Scientist: The target is a peptidase A2 domain-containing protein from Lachnospiraceae: MKQYNVPMELMGNILMLDVSLWSKKVNRFRNMMLVFDTGASVTTISKDILYQLGYDISSAKKTRITTASGIAYVDIVTIEKIKIGELIIENLEVYAHSFPEESFSVGVIGLNLMIDFNVLLDFQNRQIIWKEY

The starting antibody Fv, with its heavy chain (HC) and light chain (LC) each numbered sequentially, is: VH: EVKLDETGGGLVQPGRPMKLSCVASGFKFSWYAMNWVRQSPEKGLEWVAQIQKKVLSYETYYSDSVKGRFTISRDDSKSSVYLQMNNLRVEDMGIYYCTGSTKLREYWGQGTSVTVSS VL: DVVMTQTPLSLPVSLGDQASISCRSSQSYLPGGRPIKVRWYLQKPGQSPKVLIYKNTNRESGVPDRFSGSGSGTDFTLKISRVEAEDLGVYFCSQTNDGRQTFGGGTKLEIK

All structures and binding effects here come from computed models, not from measurements.

Is HC K53Y predicted to improve or weaken binding relative to the starting design?

Colleague: To improve it. In CDR-H2, the lysine hydrogen-bonds to the backbone of target S103. The tyrosine bonds to the backbone of target F104 instead and also rests against that residue. A ring that offers packing as well as a hydrogen bond may outweigh what is lost nearby, where HC W31 parts from target S103 and HC Y32 from target E102. This mutant becomes the template, the best design so far, on which further replacements are made.

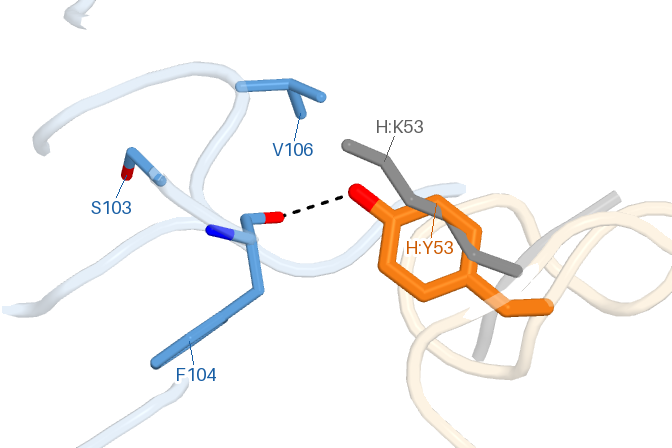
HC K53Y with target S103, F104 and V106, showing the old side chain in gray, the new one in orange and target residues in blue. In every panel, a dashed line is a polar contact in that particular model; the text counts only contacts that most of the models share.

Scientist: Is the mutant with LC Y29R and LC N58Y predicted to improve on the template?

Colleague: No, it is a step backward. Neither position, in CDR-L1 and CDR-L2 respectively, has a stable contact with the target before or after, so the contacts don't explain the loss. The template stays.

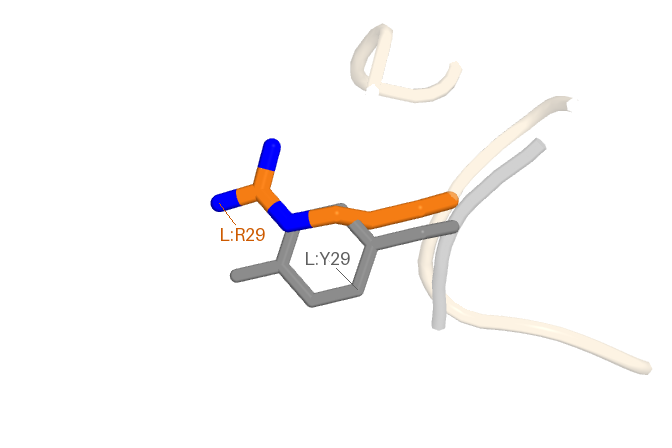
LC Y29R, with no target residue near enough to be drawn.

Scientist: Could HC L104Y together with LC D98P strengthen binding?

Colleague: Yes, predicted binding rises. In CDR-H3, the leucine lies against target E101. The tyrosine keeps that contact, reaches target P100 and hydrogen-bonds to the backbone of target F99. In CDR-L3, the proline gives up the aspartate's hydrogen bond to target Q52 but stays against it. HC R105 also gains packing and a salt bridge with target E101, and HC W31 regains target S103.

A fuller grip on this target loop is a plausible cause, though neither replacement can be credited alone. Both enter the template.

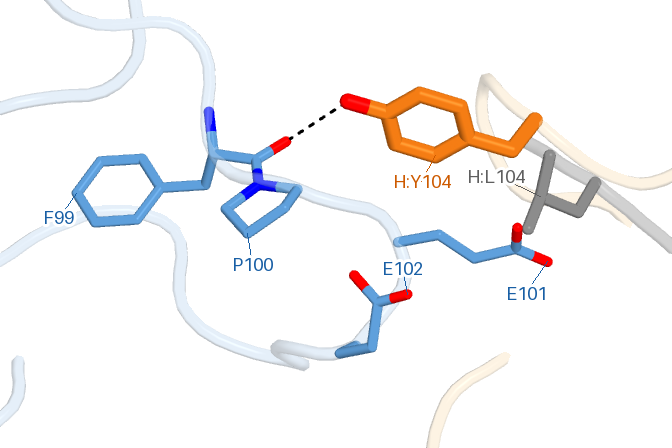
HC L104Y with target F99, P100, E101 and E102.

Scientist: Would HC V55M with LC P31Y leave binding unaffected?

Colleague: No, it is expected to drop. HC V55 in CDR-H2 sits in a hydrophobic patch of target M11, M33, F104 and V106, with a backbone-to-backbone hydrogen bond to target M33. Methionine keeps all of this and adds target M16. In CDR-L1, the proline only grazes target K25 and Y51, whereas the tyrosine packs against target K25 and Q52.

The added contacts don't account for the decline. A flexible methionine may cost more to hold in place, or the light-chain loop may miss its proline. Neither replacement is kept.

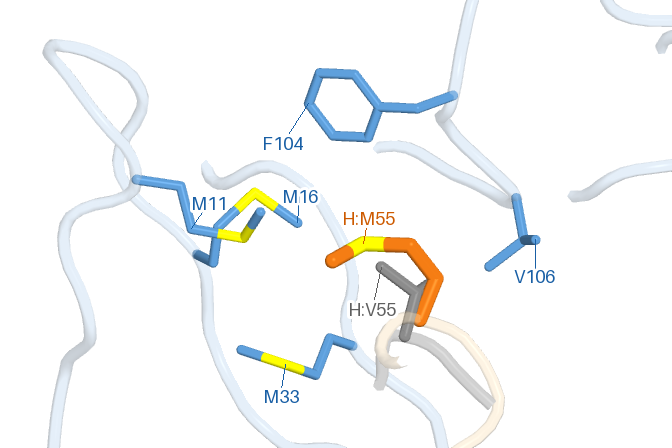
HC V55M with target M11, M16, M33, F104 and V106.

Scientist: Is HC T102G an improvement or a regression?

Colleague: Neither; it is predicted to be on par with the template. The threonine in CDR-H3 has no lasting target contact, and the glycine just brushes target E101, but the neighbours rearrange. HC Y32 and the backbone of HC K103 gain hydrogen bonds to target E101, and HC K103 settles against target F99 while losing its salt bridge to target D48. HC Y104 loses its bond to target F99, and HC V55 its contact with target F104. Gains and losses seem to cancel, and the template is unchanged.

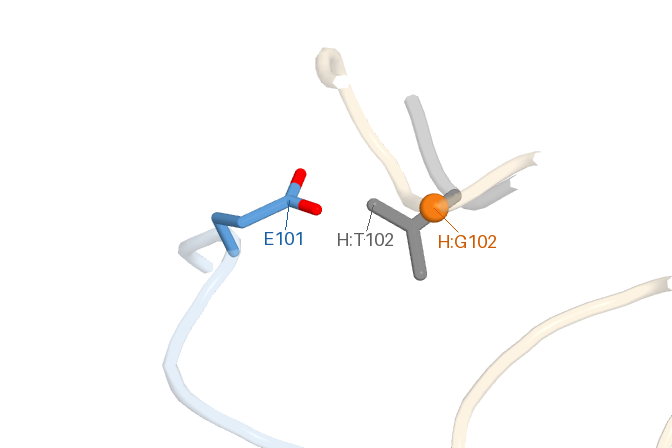
HC T102G with target E101.

Scientist: Do the predictions put HC Y104D ahead of the template?

Colleague: No, behind it. The aspartate still touches target E101, but it lacks the tyrosine's hydrogen bond to target F99 and packing against target P100. It also places a negative charge beside that glutamate, while HC W31 loses target E102 and S103. Lost contacts and repulsion probably both count in this version of the loop, so the template keeps its tyrosine.

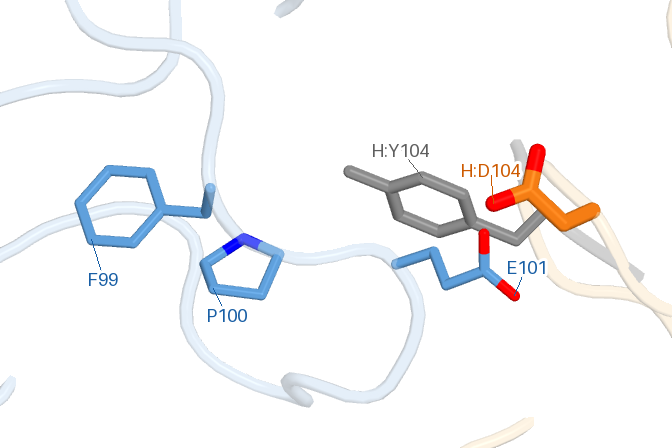
HC Y104D with target F99, P100 and E101.

Scientist: Could HC K103L boost binding?

Colleague: No, modelled binding falls sharply. This CDR-H3 lysine forms a salt bridge with target D48. Leucine still touches the aspartate but offers it neither charge nor a hydrogen bond, and HC W31 loses target E102. The bridge may not be the whole story, since HC T102G loses it at no net cost. There, however, the lysine finds other partners, which the leucine does not. The lysine stays.

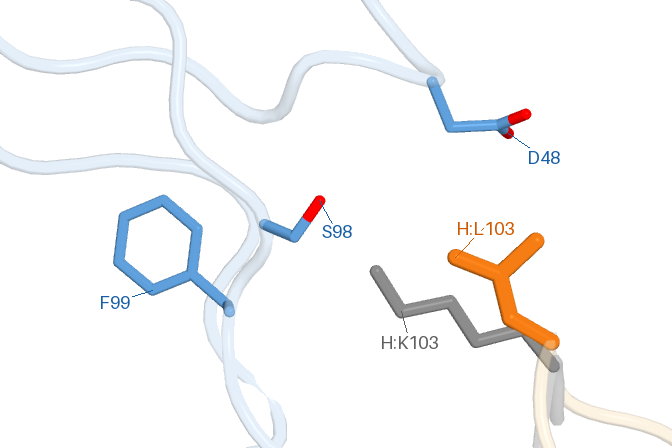
HC K103L with target D48, S98 and F99.

Scientist: Is it true that HC L56V with HC R105N would make no difference to binding?

Colleague: No, a large drop is predicted. In the template, HC L56 in CDR-H2 lies against target I49 and V106, and HC R105 in CDR-H3 packs and pairs its charge with target E101. The mutant cannot be placed reliably on the target, so its contacts are unknown. Valine has less reach and asparagine has no positive charge, and either or both could matter. The pair is dropped.

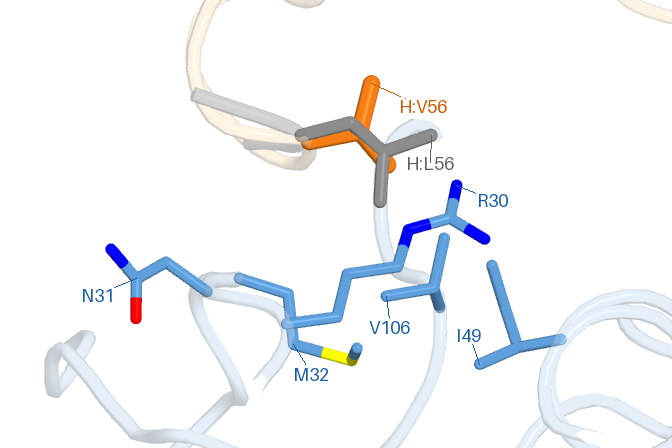
HC L56V with target R30, N31, M32, I49 and V106.

Scientist: Does HC T102G combined with LC P98D come out better or worse than the template?

Colleague: Neither; computed binding is about level. The restored LC aspartate touches target Q52, as the proline does, and adds a salt bridge to target K25. The glycine again skims target E101, with HC Y32 and HC K103 gaining bonds to that residue. HC K103 trades target D48 for F99, and HC Y104 loses its hold on target F99 and P100.

Since HC T102G alone is also level, proline and aspartate look roughly interchangeable at LC 98 in this setting. The template stands.

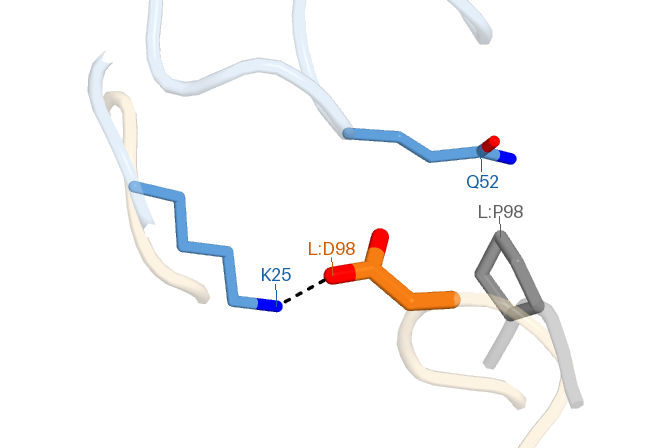
LC P98D with target K25 and Q52.

Scientist: Is HC W31N with LC G33M predicted to be an advance?

Colleague: No, it is a large setback. The tryptophan in CDR-H1 spreads across target E102, S103 and F104, while the much smaller asparagine hardly reaches E102 and F104. In CDR-L1, the glycine's faint contact with target Y51 gives way to an equally faint one between methionine and target S58. HC Y104 also loses target F99 and P100, and LC R34 its salt bridge with target D48. Removing the broad ring is a likely cause, but its effect isn't isolated. Neither is kept.

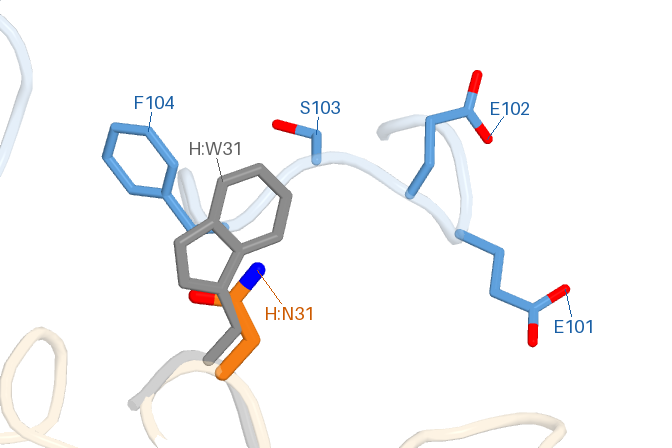
HC W31N with target E101, E102, S103 and F104.

Scientist: Might HC Y53N with LC G32P tighten binding?

Colleague: No, it is expected to weaken greatly. The asparagine makes no consistent contact, so the tyrosine's packing and hydrogen bond with target F104 are gone. In CDR-L1, the proline presses on target Y51, where the glycine only grazes target Y51 and Y55. The binder also shifts, with HC W31 losing target E102 and S103, and HC L56 losing target I49. The missing ring, a stiffer light-chain loop or both may be responsible. The template stays.

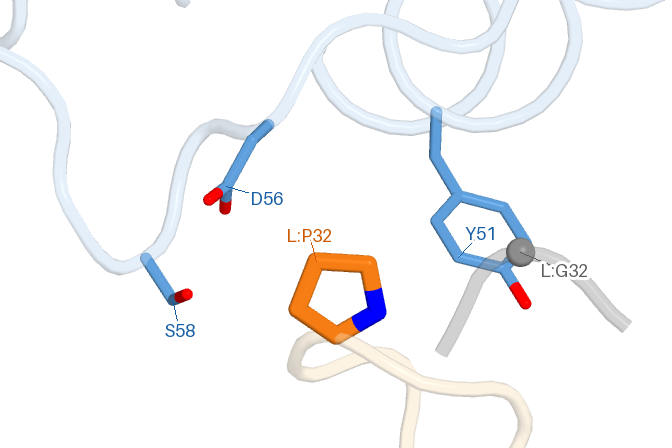
LC G32P with target Y51, D56 and S58, with the old binder laid onto the new pose.

Scientist: Would binding stay the same with HC W31Y and HC V55D?

Colleague: No, predicted binding drops steeply. The tryptophan covers target E102 through F104, and the valine occupies the patch around target M11 and M33. No dependable arrangement emerges for the mutant, so there are no new contacts to compare. Burying an aspartate among hydrophobic side chains is usually costly, though the smaller ring at HC 31 may contribute too. Both are discarded.

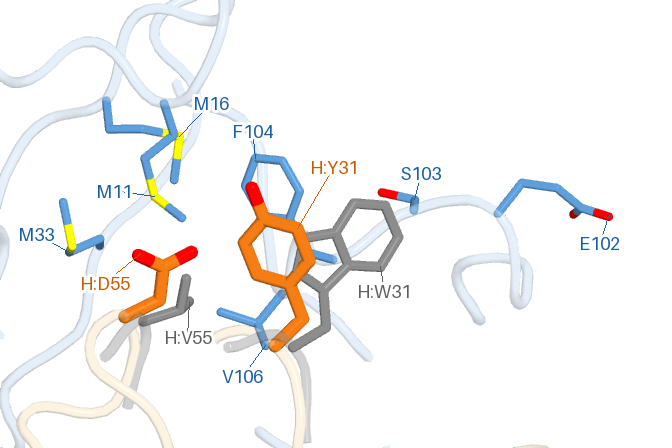
HC V55D and HC W31Y laid onto the earlier design's pose, with target M11, M16, M33, E102, S103, F104 and V106.

Scientist: Is HC V55T a gain or a loss for binding?

Colleague: A large predicted loss. Threonine keeps the backbone bond to target M33 and the packing against target M33 and V106, and adds a hydrogen bond to the backbone of target F104. But it no longer packs against target M11 or F104. HC Y53 moves its hydrogen bond to target S103, HC Y32 picks up target E102, and HC Y104 loses target F99 and P100.

Threonine is nearly the shape of valine, so this single replacement suggests that the patch tolerates polarity poorly. The valine stays.

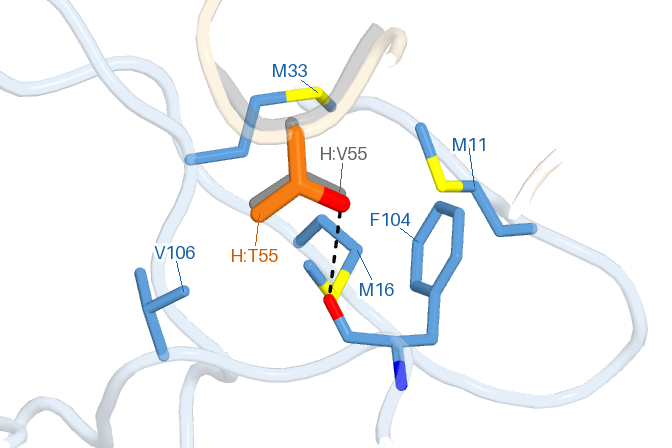
HC V55T with target M11, M16, M33, F104 and V106.

Scientist: Are HC Y53M and HC S57F together expected to beat the template?

Colleague: No, they fall behind it. Methionine only skims target S103, F104 and V106, without the tyrosine's hydrogen bond. Also in CDR-H2, the serine touches target N31 and bonds to its backbone, while phenylalanine swaps that bond for packing across target D18, N31, M32 and M33. Elsewhere, new bonds form to target E101 and E102, but HC V55 loses target V106 and HC Y104 loses target F99 and P100. The added bulk apparently doesn't repay the lost backbone bonds, though the two effects can't be separated. Neither carries forward.

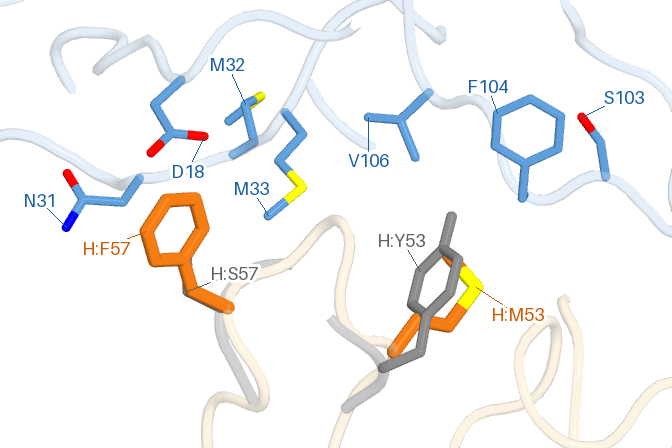
HC S57F and HC Y53M with target D18, N31, M32, M33, S103, F104 and V106.

Scientist: Could HC T102G together with HC Y104D boost binding?

Colleague: Yes, predicted binding improves, and both enter the template. Alone, the glycine is neutral and the aspartate unfavorable, so the gain depends on the combination.

The glycine lightly touches target E101, where the threonine has no stable contact. HC D104 gives up the tyrosine's contacts with target F99 and P100 and still sits near the like charge of target E101, but its backbone now hydrogen-bonds to that residue, as does HC Y32. HC K103 moves against target F99 and P100. In exchange, the salt bridges from HC K103 to target D48 and HC R105 to target E101 go, as does the packing of HC S57 against target N31.

Glycine may let CDR-H3 adopt a shape in which the lysine takes over the tyrosine's packing and a small residue suits HC 104.

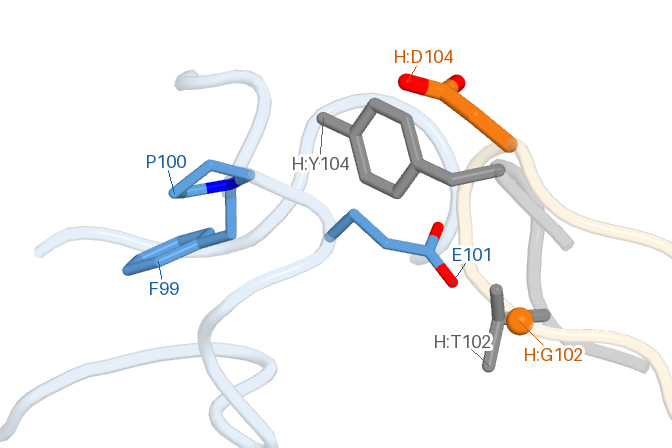
HC Y104D and HC T102G with target F99, P100 and E101.

Scientist: Which design is best overall?

Colleague: That last mutant, which is predicted to bind far better than the start and has a confidently modelled interface. Relative to the start, it carries HC K53Y, HC T102G, HC L104D and LC D98P: VH: EVKLDETGGGLVQPGRPMKLSCVASGFKFSWYAMNWVRQSPEKGLEWVAQIQYKVLSYETYYSDSVKGRFTISRDDSKSSVYLQMNNLRVEDMGIYYCTGSGKDREYWGQGTSVTVSS VL: DVVMTQTPLSLPVSLGDQASISCRSSQSYLPGGRPIKVRWYLQKPGQSPKVLIYKNTNRESGVPDRFSGSGSGTDFTLKISRVEAEDLGVYFCSQTNPGRQTFGGGTKLEIK

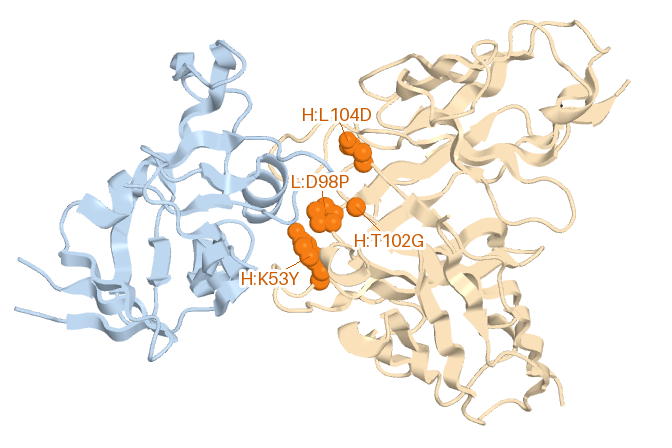
The whole final complex, with the target in pale blue, the binder in pale orange and side chains that differ from the start as orange spheres.

Scientist: What does this target want from a binder?

Colleague: The predictions favor an interface carried mostly by the heavy chain. Around target F104, they favor a broad ring at HC W31 and a hydrogen-bonding aromatic at HC Y53. The neighbouring hydrophobic surface suits a compact, nonpolar HC V55, with HC L56 reaching target I49 and V106, while the small, polar HC S57 bonds to the backbone of target N31.

Along target F99 to E101, they favor HC G102 paired with HC D104, with the long, basic HC K103 and HC R105 retained. The evidence for HC 31, 56, 57 and 105 comes only from double mutants. Salt bridges from HC K54, HC E59 and LC R34 to target E9, R30 and D48, respectively, appear in the final model but are untested by replacement.

The predictions argue against polar residues at HC 55, leucine at HC 103 and aspartate at HC 104 without the glycine, and more tentatively against shrinking the rings at HC 31 and 53 or adding bulk at HC 55 and 57.